# Fitting a nanobody to a charged helical surface

How does a binder grip a surface where greasy side chains lie among charges of both signs? Our site, on a phage protein from Bacillales, poses that problem. Its helices present phenylalanines, a methionine and an isoleucine among lysines, arginines and glutamates, and covering the first group risks taking water away from the second.

The target sequence is: MRNKKLMEKVNDLGTQNLSTREHSTRVMIQIAIIMKAFGVKRDEINKPARDYEREITLSDDEIRKEFYSELKFLNRAKEKNDIDKIKEFKNGVHYFIDAVRFFNASLADEFETYVN

The starting nanobody is: QVQLVESVGGLVQPGDSLRLSCAASGPHFERLSVAWFRQVPGKEREFVSHIDIFGDTKYADSVEGRFTISRDSAKRTVYLQMNTLAPEDTAAYYCAADRDLGVGYYKAGKYDSWGQGTLVTVSS

Co-folded model of the target and the binder:
């Protein structure tokens, strides 16, 4: 994926209206995995875009570890039978998958198989 | 990342009570466990109390029965109610937060976010 489109996505996420907890949670999850996967630093957000290529800096296995960390919150909520947190963390897992789909659809499809 | 701000501490007398608060700003309060640590100059930070995202609590032996930790998700705040204060409770108190993955709650080195610290002095 070209860096211009990447930085447009990060900037779009960073400037979204954060008026609800659900919206804020979605933005932060998606920004975090994209920034980590491509080595985007916080001081690069909202600066004029530069048209240069940026390579993914995480392997599929490193992205899997991040996904399993997100999934662990959902699984712990299920163990506690905490219905509200199950709903919230299930949404969070889907937000993570959607962000991964932006740059690795095959891996996102794999992650979808872990969620009902 | 998450910013933590402790309430103002105080100077109290033995037997008094004091409540500290730790307000979190930034995302993901619902994914954060919060701990209180305290430090006397020249000593390592000592674990005081911890609360996880489900409300389950832990306490150091030295404060169990006297201190109570609680959290309020709507206010994005964690509280430490300190009852029956004694001179040995004199310290700088710090709140700390980390993603609640279920391990290492008592180790200061596991926490990525820290408050500025607030001084509690119990006079003799």
């Amino acid at each position: 994926m070209r860096n211009k489109k990447l930085m447009e996505k990060v900037n779009d996420l960073g400037t979204q209206n954060l008026s609800t907890r659900e919206h804020s949670t979605r933005v932060m999850i998606q920004i975090a995995i994209i920034m980590k996967a491509f080595g985007v630093k916080r001081d690069e957000i909202n600066k004029p875009a530069r048209d240069y290529e940026r390579e993914i800096t995480l392997s599929d296995d490193e992205i899997r570890k991040e996904f399993y960390s997100e999934l662990k919150f959902l699984n712990r909520a299920k163990e506690k039978n905490d219905i509200d947190k199950i709903k919230e963390f299930k949404n969070g897992v889907h937000y993570f998958i959607d962000a991964v789909r932006f740059f690795n659809a095959s891996l996102a499809d794999e992650f979808e198989t872990y969620v009902n | 990342q998450v910013q933590l701000v402790e309430s103002v501490g105080g100077l109290v007398q033995p037997g008094d009570s004091l409540r500290l608060s730790c307000a979190a700003s930034g995302p993901h309060f619902e994914r954060l466990s919060v701990a209180w640590f305290r430090q006397v100059p020249g000593k390592e930070r000592e674990f005081v109390s911890h609360i996880d995202i489900f409300g389950d609590t832990k306490y150091a032996d030295s404060v169990e029965g006297r201190f109570t930790i609680s959290r309020d998700s709507a206010k994005r705040t964690v509280y430490l109610q300190m009852n029956t204060l004694a001179p040995e409770d004199t310290a700088a108190y710090y709140c700390a937060a980390d993603r609640d993955l279920g391990v290492g709650y008592y180790k200061a080195g596991k926490y990525d976010s820290w408050g500025q610290g607030t001084l509690v002095t119990v006079s003799s």

Every structure here, and every gain, loss or tie, is a computational estimate rather than a measurement. Numbering runs sequentially along each chain, not by an antibody scheme. Mutations are always in the binder, and each mutant is made from and compared with the incumbent, the best design so far.

## 1. Asp52 to Trp

Asp52, in CDR2, forms a salt bridge with target Arg76. Is a Trp here going to bind worse?

Yes, worse, by prediction, and the mutant cannot be placed reliably. Trp removes the countercharge and adds bulk, and either could be responsible.

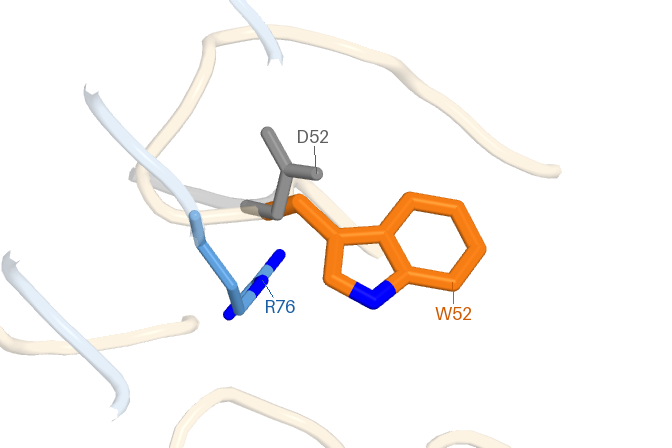
Asp52 to Trp is laid onto the incumbent's pose near Arg76, with the old side chain gray, the new one orange and target residues blue. Here and below, any dashes link polar atoms that lie close in one sampled model; the description keeps to bonds found in a majority of the models.

## 2. Arg31 to Phe

Arg31, in CDR1, pairs with target Glu70 and lies against target Phe73 and Phe89. Does Phe disrupt the association?

Yes, predicted association suffers, and no trustworthy pose emerges. A ring might suit the two phenylalanines, but it presumably cannot make up for the salt bridge.

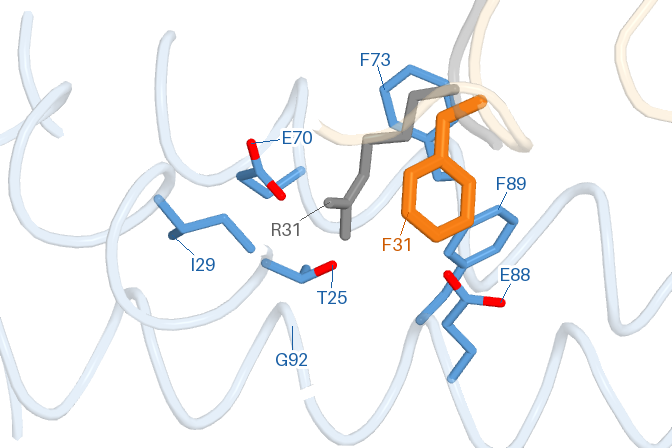
Arg31 to Phe is laid onto the incumbent's pose near target Glu70, Phe73 and Phe89.

## 3. Gly102 to Pro

Gly102, in CDR3, only grazes target Arg76. What does Pro do to the bound state?

The modelled bound state is destabilised, and its geometry is uncertain. With so little contact to lose, the cause may be the backbone, which proline restricts far more than glycine does.

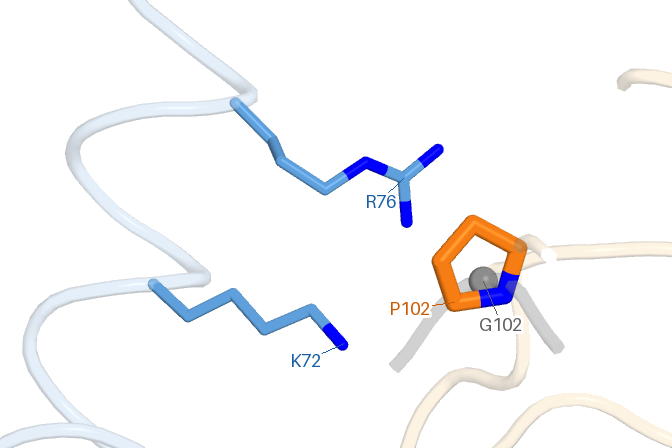
Gly102 to Pro is shown with target Lys72 and Arg76.

## 4. Pro27 to Met, Asp56 to Ser and Arg99 to Lys

Pro27 in CDR1 rests on target Met28, and Asp56 in CDR2 pairs with target Lys80. Arg99 in CDR3 pairs with target Glu70 and leans on Phe73. Is binding stronger or weaker with all three mutated?

Neither: it is predicted to be about equal, so the incumbent stays. Met27 hardly reaches Met28, Ser56 has no lasting contact, and Lys99 keeps Phe73 but switches to target Glu66. Binder Glu30 gains a salt bridge to target Lys85, and binder Leu101 settles against target Lys72. Gains may be offsetting losses.

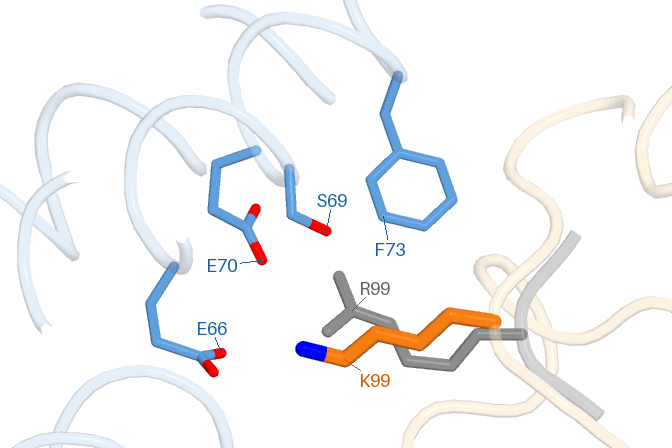
Arg99 to Lys is shown with target Glu66, Ser69, Glu70 and Phe73.

## 5. Phe54 to Tyr

Phe54, in CDR2, nestles among target Arg76, Ala77, Lys80 and Lys85. Will the Tyr mutant bind worse?

Yes, far worse in the prediction, with no dependable pose. The only addition is a hydroxyl, which suggests a snug niche with no room or hydrogen-bond partner for it.

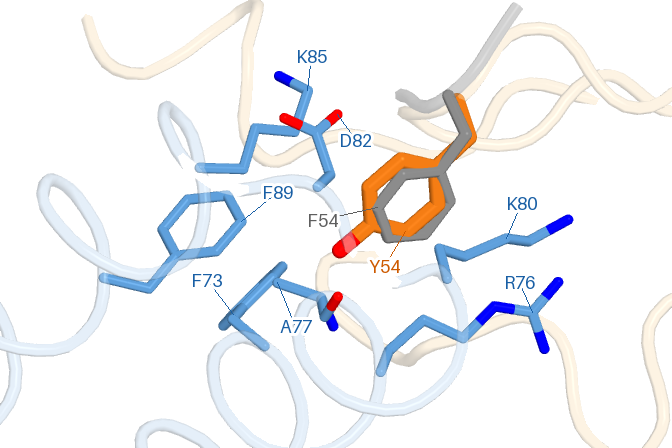
Phe54 to Tyr is shown among target residues including Arg76, Ala77, Lys80 and Lys85.

## 6. Glu30 to Arg, Asp100 to Glu and Gly102 to Trp

Glu30, in CDR1, pairs with target Arg21 but also touches the like-charged target Glu88. Asp100, in CDR3, holds target Arg76 by a salt bridge and a backbone hydrogen bond, while Gly102 brushes it. Do these mutations disrupt the association?

Yes, severely, in the computation, and the binding geometry is unresolved. A reversed charge, a longer acid and a bulky ring arrive together, so we cannot assign the blame.

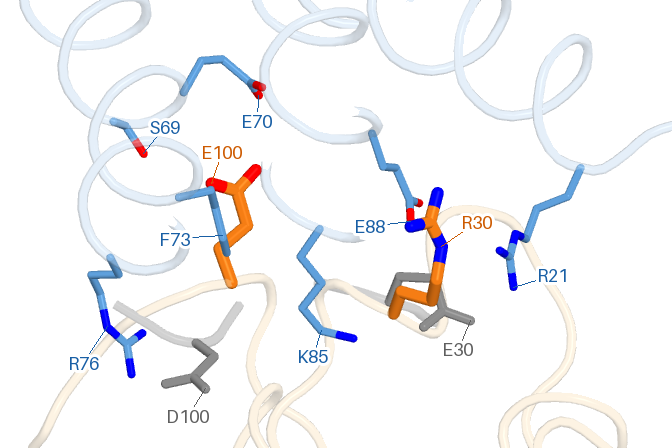
Glu30 to Arg and Asp100 to Glu are laid onto the incumbent's pose near target Arg21, Arg76 and Glu88.

## 7. Glu30 to Lys

Glu30 sits between an opposite charge, target Arg21, and a like one, target Glu88. How does Lys alone affect the bound state?

It is predicted to be destabilised, and the pose is in doubt. Pairing with Arg21 apparently matters more than relieving repulsion from Glu88, which would also fit the mutant carrying Arg here.

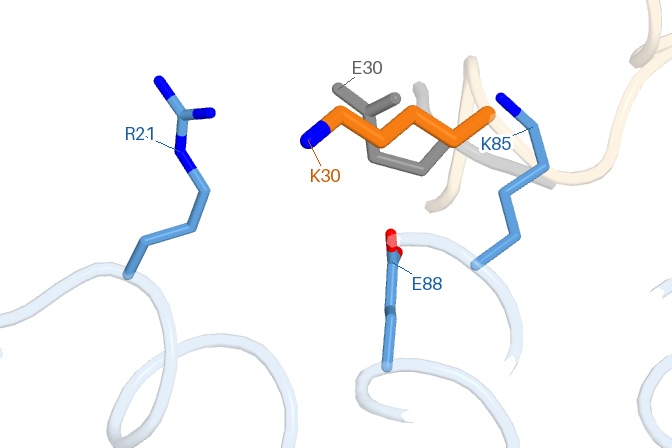
Glu30 to Lys is shown with target Arg21, Lys85 and Glu88.

## 8. Asp100 to Val

Asp100 has both a salt bridge and a backbone hydrogen bond to target Arg76. With Val, is binding stronger or weaker?

Much weaker, as computed, with no credible placement. Valine cannot pair with this basic patch, and its branching may distort the loop.

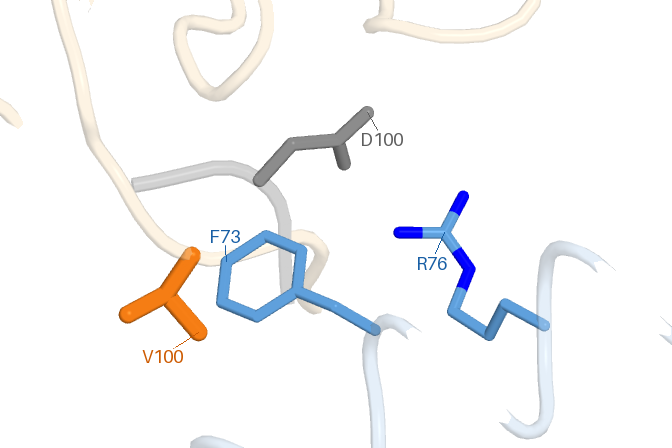
Asp100 to Val is laid onto the incumbent's pose near target Phe73 and Arg76.

## 9. Leu101 to Pro

Leu101, in CDR3, touches target Phe73 and makes a backbone hydrogen bond to target Lys72. Is the Pro mutant going to bind worse?

No, it is expected to bind about equally, and the incumbent stays. Pro101 makes no persistent contact, so leucine's contacts seem dispensable, or perhaps a stiffer loop compensates.

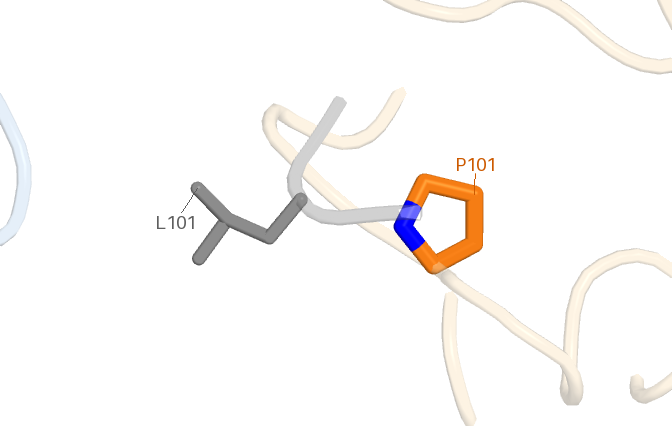
Leu101 to Pro is shown with the old binder laid onto the new pose and no target residue close enough to draw.

## 10. Arg31 to Tyr

Arg31 still joins target Glu70 to the aromatic pair Phe73 and Phe89. Does Tyr, a ring that can hydrogen-bond, disrupt the association?

Yes, modelled association is weakened, and the mutant finds no clear position. Both aromatics tried here lose ground, suggesting that the positive charge or flexible reach of arginine matters.

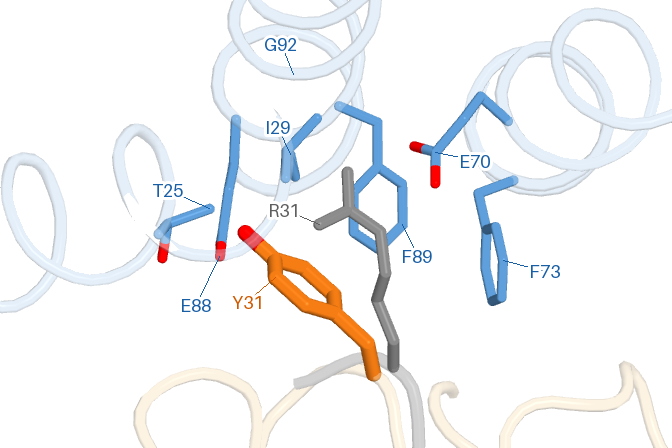
Arg31 to Tyr is laid onto the incumbent's pose near target Glu70, Phe73 and Phe89.

## 11. Ile53 to Val, Leu101 to Pro and Val103 to Tyr

Ile53, in CDR2, touches target Phe73, Lys85 and Phe89. Leu101 meets target Lys72 and Phe73, while Val103, in CDR3, has no regular partner. What happens to the bound state?

It is predicted to be stabilised, and all three mutations enter the new incumbent. Val53 keeps both phenylalanines, and Pro101 now lies against target Lys72, Phe73 and Arg76. Tyr103 covers Lys72 and Arg76 and hydrogen-bonds to target Glu79.

Elsewhere, binder Asp52 trades Arg76 for target Lys80, binder Phe54 adds target Asp82 and Phe89, and binder Glu30 escapes target Glu88. Since Pro101 alone is neutral, the gain probably needs one or both of the other mutations.

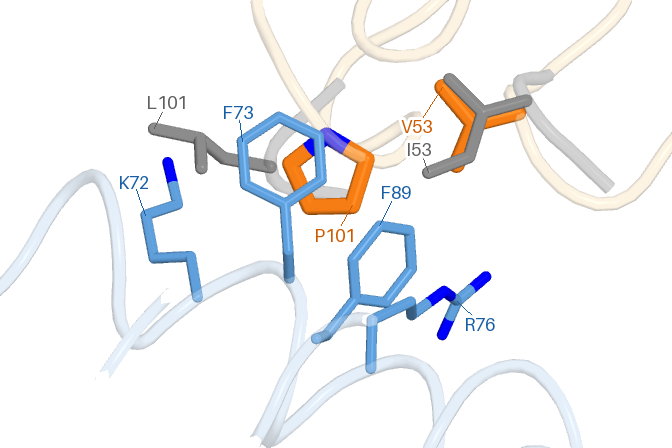
Leu101 to Pro and Ile53 to Val are shown near target Lys72, Phe73, Arg76 and Phe89, with the old binder laid onto the new pose.

## 12. Asp98 to Tyr

Asp98, in CDR3, has no consistent contact with the target. Does Tyr make binding stronger or weaker?

Stronger, by prediction, and Tyr98 joins the incumbent. It has no consistent contact either, so the interface does not explain the gain. An effect on loop shape is one possibility.

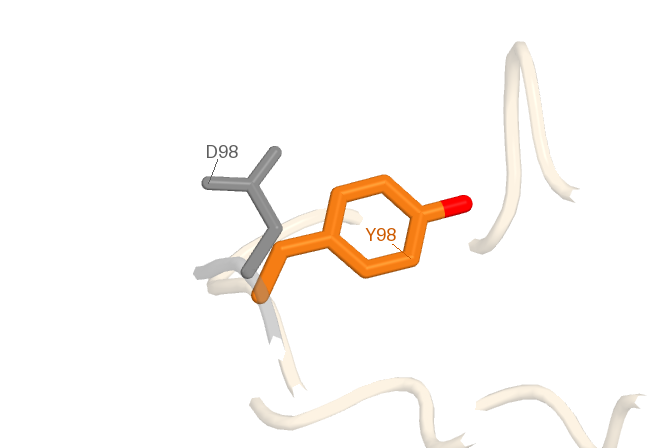
Asp98 to Tyr is shown with no target residue close enough to draw.

## 13. Pro101 to Asp

Pro101 now rests on target Lys72, Phe73 and Arg76. Will an Asp beside those two bases bind worse?

Yes, predicted binding is worse. Asp101 only skims Lys72 and Arg76. Binder Asp52 and Asp100 lose their salt bridges to target Lys80 and Lys72, respectively, and Phe54 leaves target Asp82. New hydrogen bonds, from binder Val53 to target Lys85 and binder Arg99 to target Ser69, apparently do not compensate, nor does Asp100 touching Phe73. This position seems to prefer nonpolar packing to another charge.

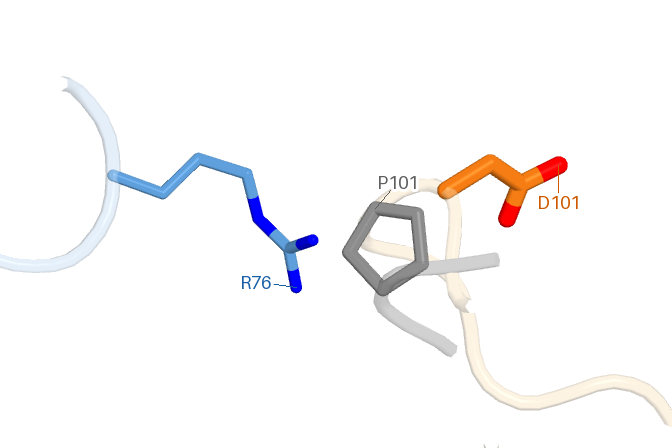
Pro101 to Asp is shown near target Arg76, with the old binder laid onto the new pose.

## 14. Pro27 to Gly

Pro27 sits against target Met28. Does removing its ring disrupt the association?

No, the computed association is promoted, and Gly27 is carried forward. It scarcely meets Met28, but binder His28 gains contact with target Thr25, and Val53 makes a backbone hydrogen bond to target Lys85. A freer CDR1 may let the binder seat better.

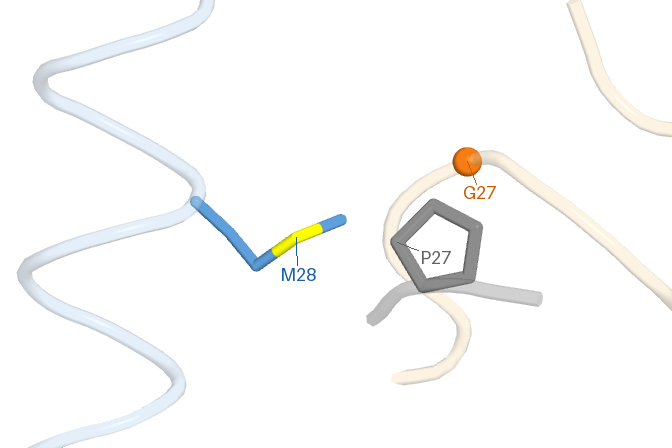
Pro27 to Gly is shown with target Met28.

## 15. Phe54 to Ile

Phe54 is now surrounded by target Arg76, Ala77, Lys80, Asp82, Lys85 and Phe89. What does Ile do to the bound state?

The modelled state is greatly destabilised, leaving no convincing pose. Taken with the Tyr result, this suggests that the niche selects for a plain, flat ring, and that being hydrophobic is not enough.

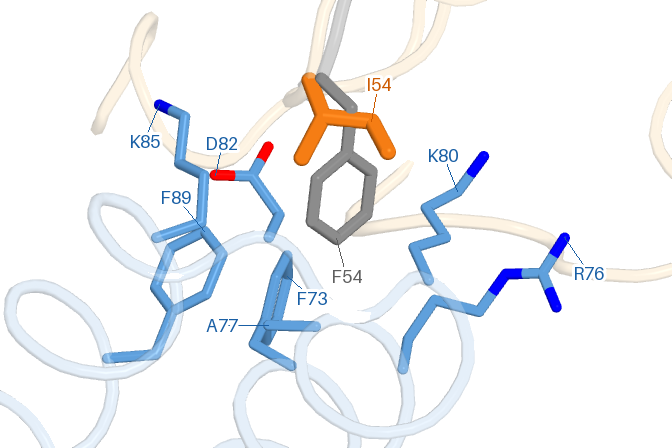
Phe54 to Ile is laid onto the incumbent's pose among target residues including Arg76, Lys80, Lys85 and Phe89.

## 16. Arg99 to Lys, Pro101 to Ile and Tyr103 to Phe

Arg99 engages target Glu70 and Phe73, and Pro101 touches target Lys72, Phe73 and Arg76. Tyr103 lies over Lys72 and Arg76 and bonds to target Glu79. Is the triple mutant's binding stronger or weaker?

Far weaker, by prediction, and its placement is unreliable. Phe lacks the hydroxyl for Glu79 and Ile releases proline's constraint, while Lys99 has been tolerated in other company. No single cause can be isolated.

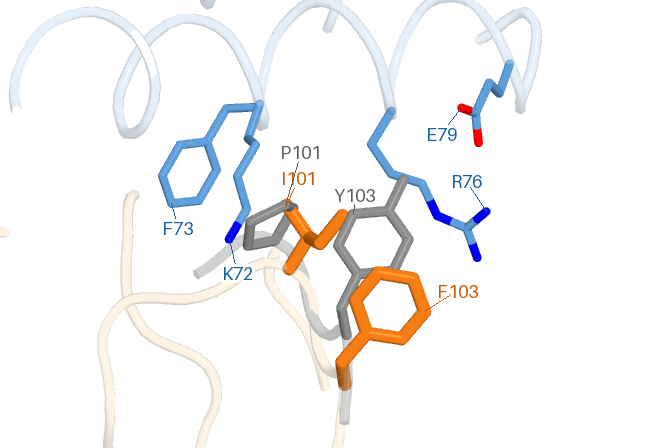
Pro101 to Ile and Tyr103 to Phe are shown with target Lys72, Phe73, Arg76 and Glu79.

## 17. Gly26 to Gln

Gly26, in CDR1, makes no sustained target contact. Is the Gln mutant going to bind worse?

No, about equally in the model, and it is not kept. Gln26 just brushes target Arg42, probably too lightly to matter.

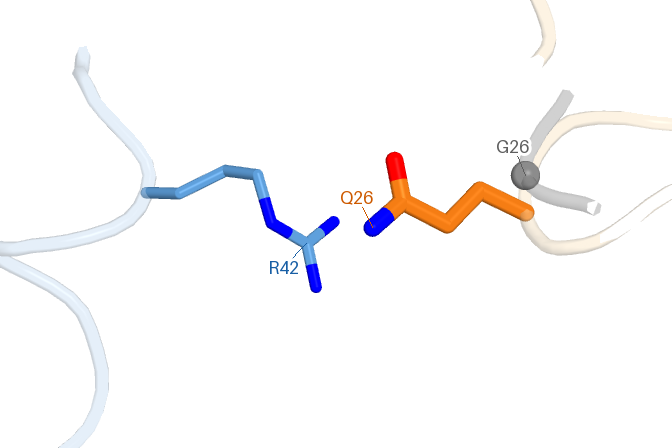
Gly26 to Gln is shown with target Arg42.

## 18. Asp56 to Trp

Asp56 pairs with target Lys80. Does Trp disrupt the association?

Yes, predicted association is badly disrupted, with no secure pose. Ser also removes the charge, yet is tolerated within an earlier triple mutant, so bulk may be the larger problem.

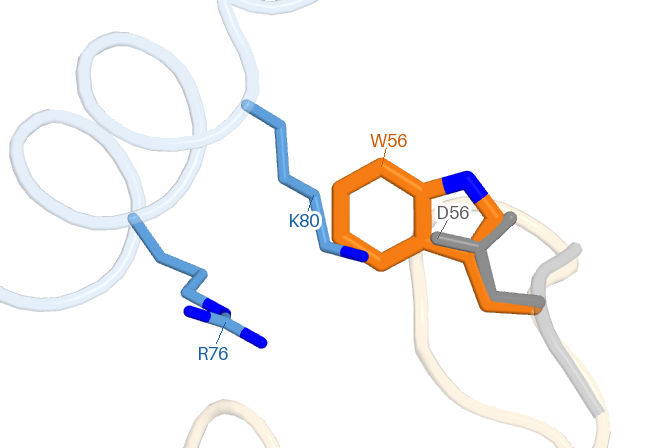
Asp56 to Trp is laid onto the incumbent's pose near target Arg76 and Lys80.

## What does this target want?

The best design is the incumbent from mutant 14, carrying Pro27 to Gly, Ile53 to Val, Asp98 to Tyr, Leu101 to Pro and Val103 to Tyr. It is predicted to bind far better than the start, though its modelled interface is only moderately certain.

Its sequence is: QVQLVESVGGLVQPGDSLRLSCAASGGHFERLSVAWFRQVPGKEREFVSHIDVFGDTKYADSVEGRFTISRDSAKRTVYLQMNTLAPEDTAAYYCAAYRDPGYGYYKAGKYDSWGQGTLVTVSS

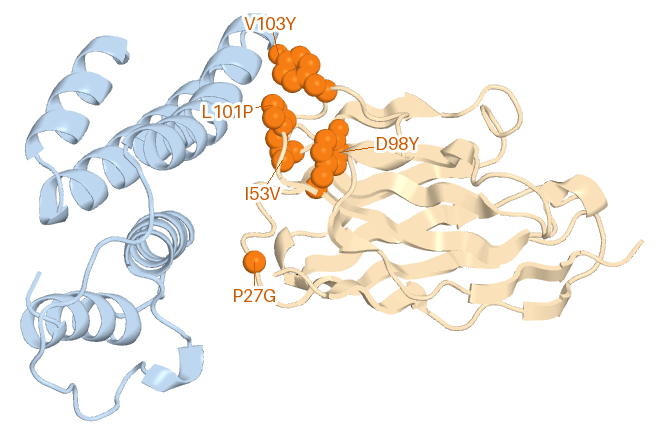
The final complex shows the target in pale blue, the binder in pale orange and the side chains that differ from the start as orange spheres.

The predictions favor a nonpolar centre ringed by matched charges. On the binder, Phe54 fills the niche beside target Ala77, Val53 covers target Phe73 and Phe89, and Pro101 and Tyr103 lie along target Lys72 and Arg76, with the tyrosine's hydroxyl available to Glu79. His28, never varied, covers target Thr25, Met28 and Ile29.

Around this centre, the favored design points Arg31 and Arg99 at target Glu70. Its acids face the target's bases: Glu30 meets Arg21, Asp52 and Asp56 meet Lys80, and Asp100 meets Lys72. Gly27 and Tyr98 help with little or no direct contact.

The predictions argue against aromatics at binder position 31, a positive charge at 30, Trp at 52 or 56, Val at 100, Asp at 101 and Pro at 102. At position 54, even a seemingly conservative Tyr or Ile is strongly disfavored.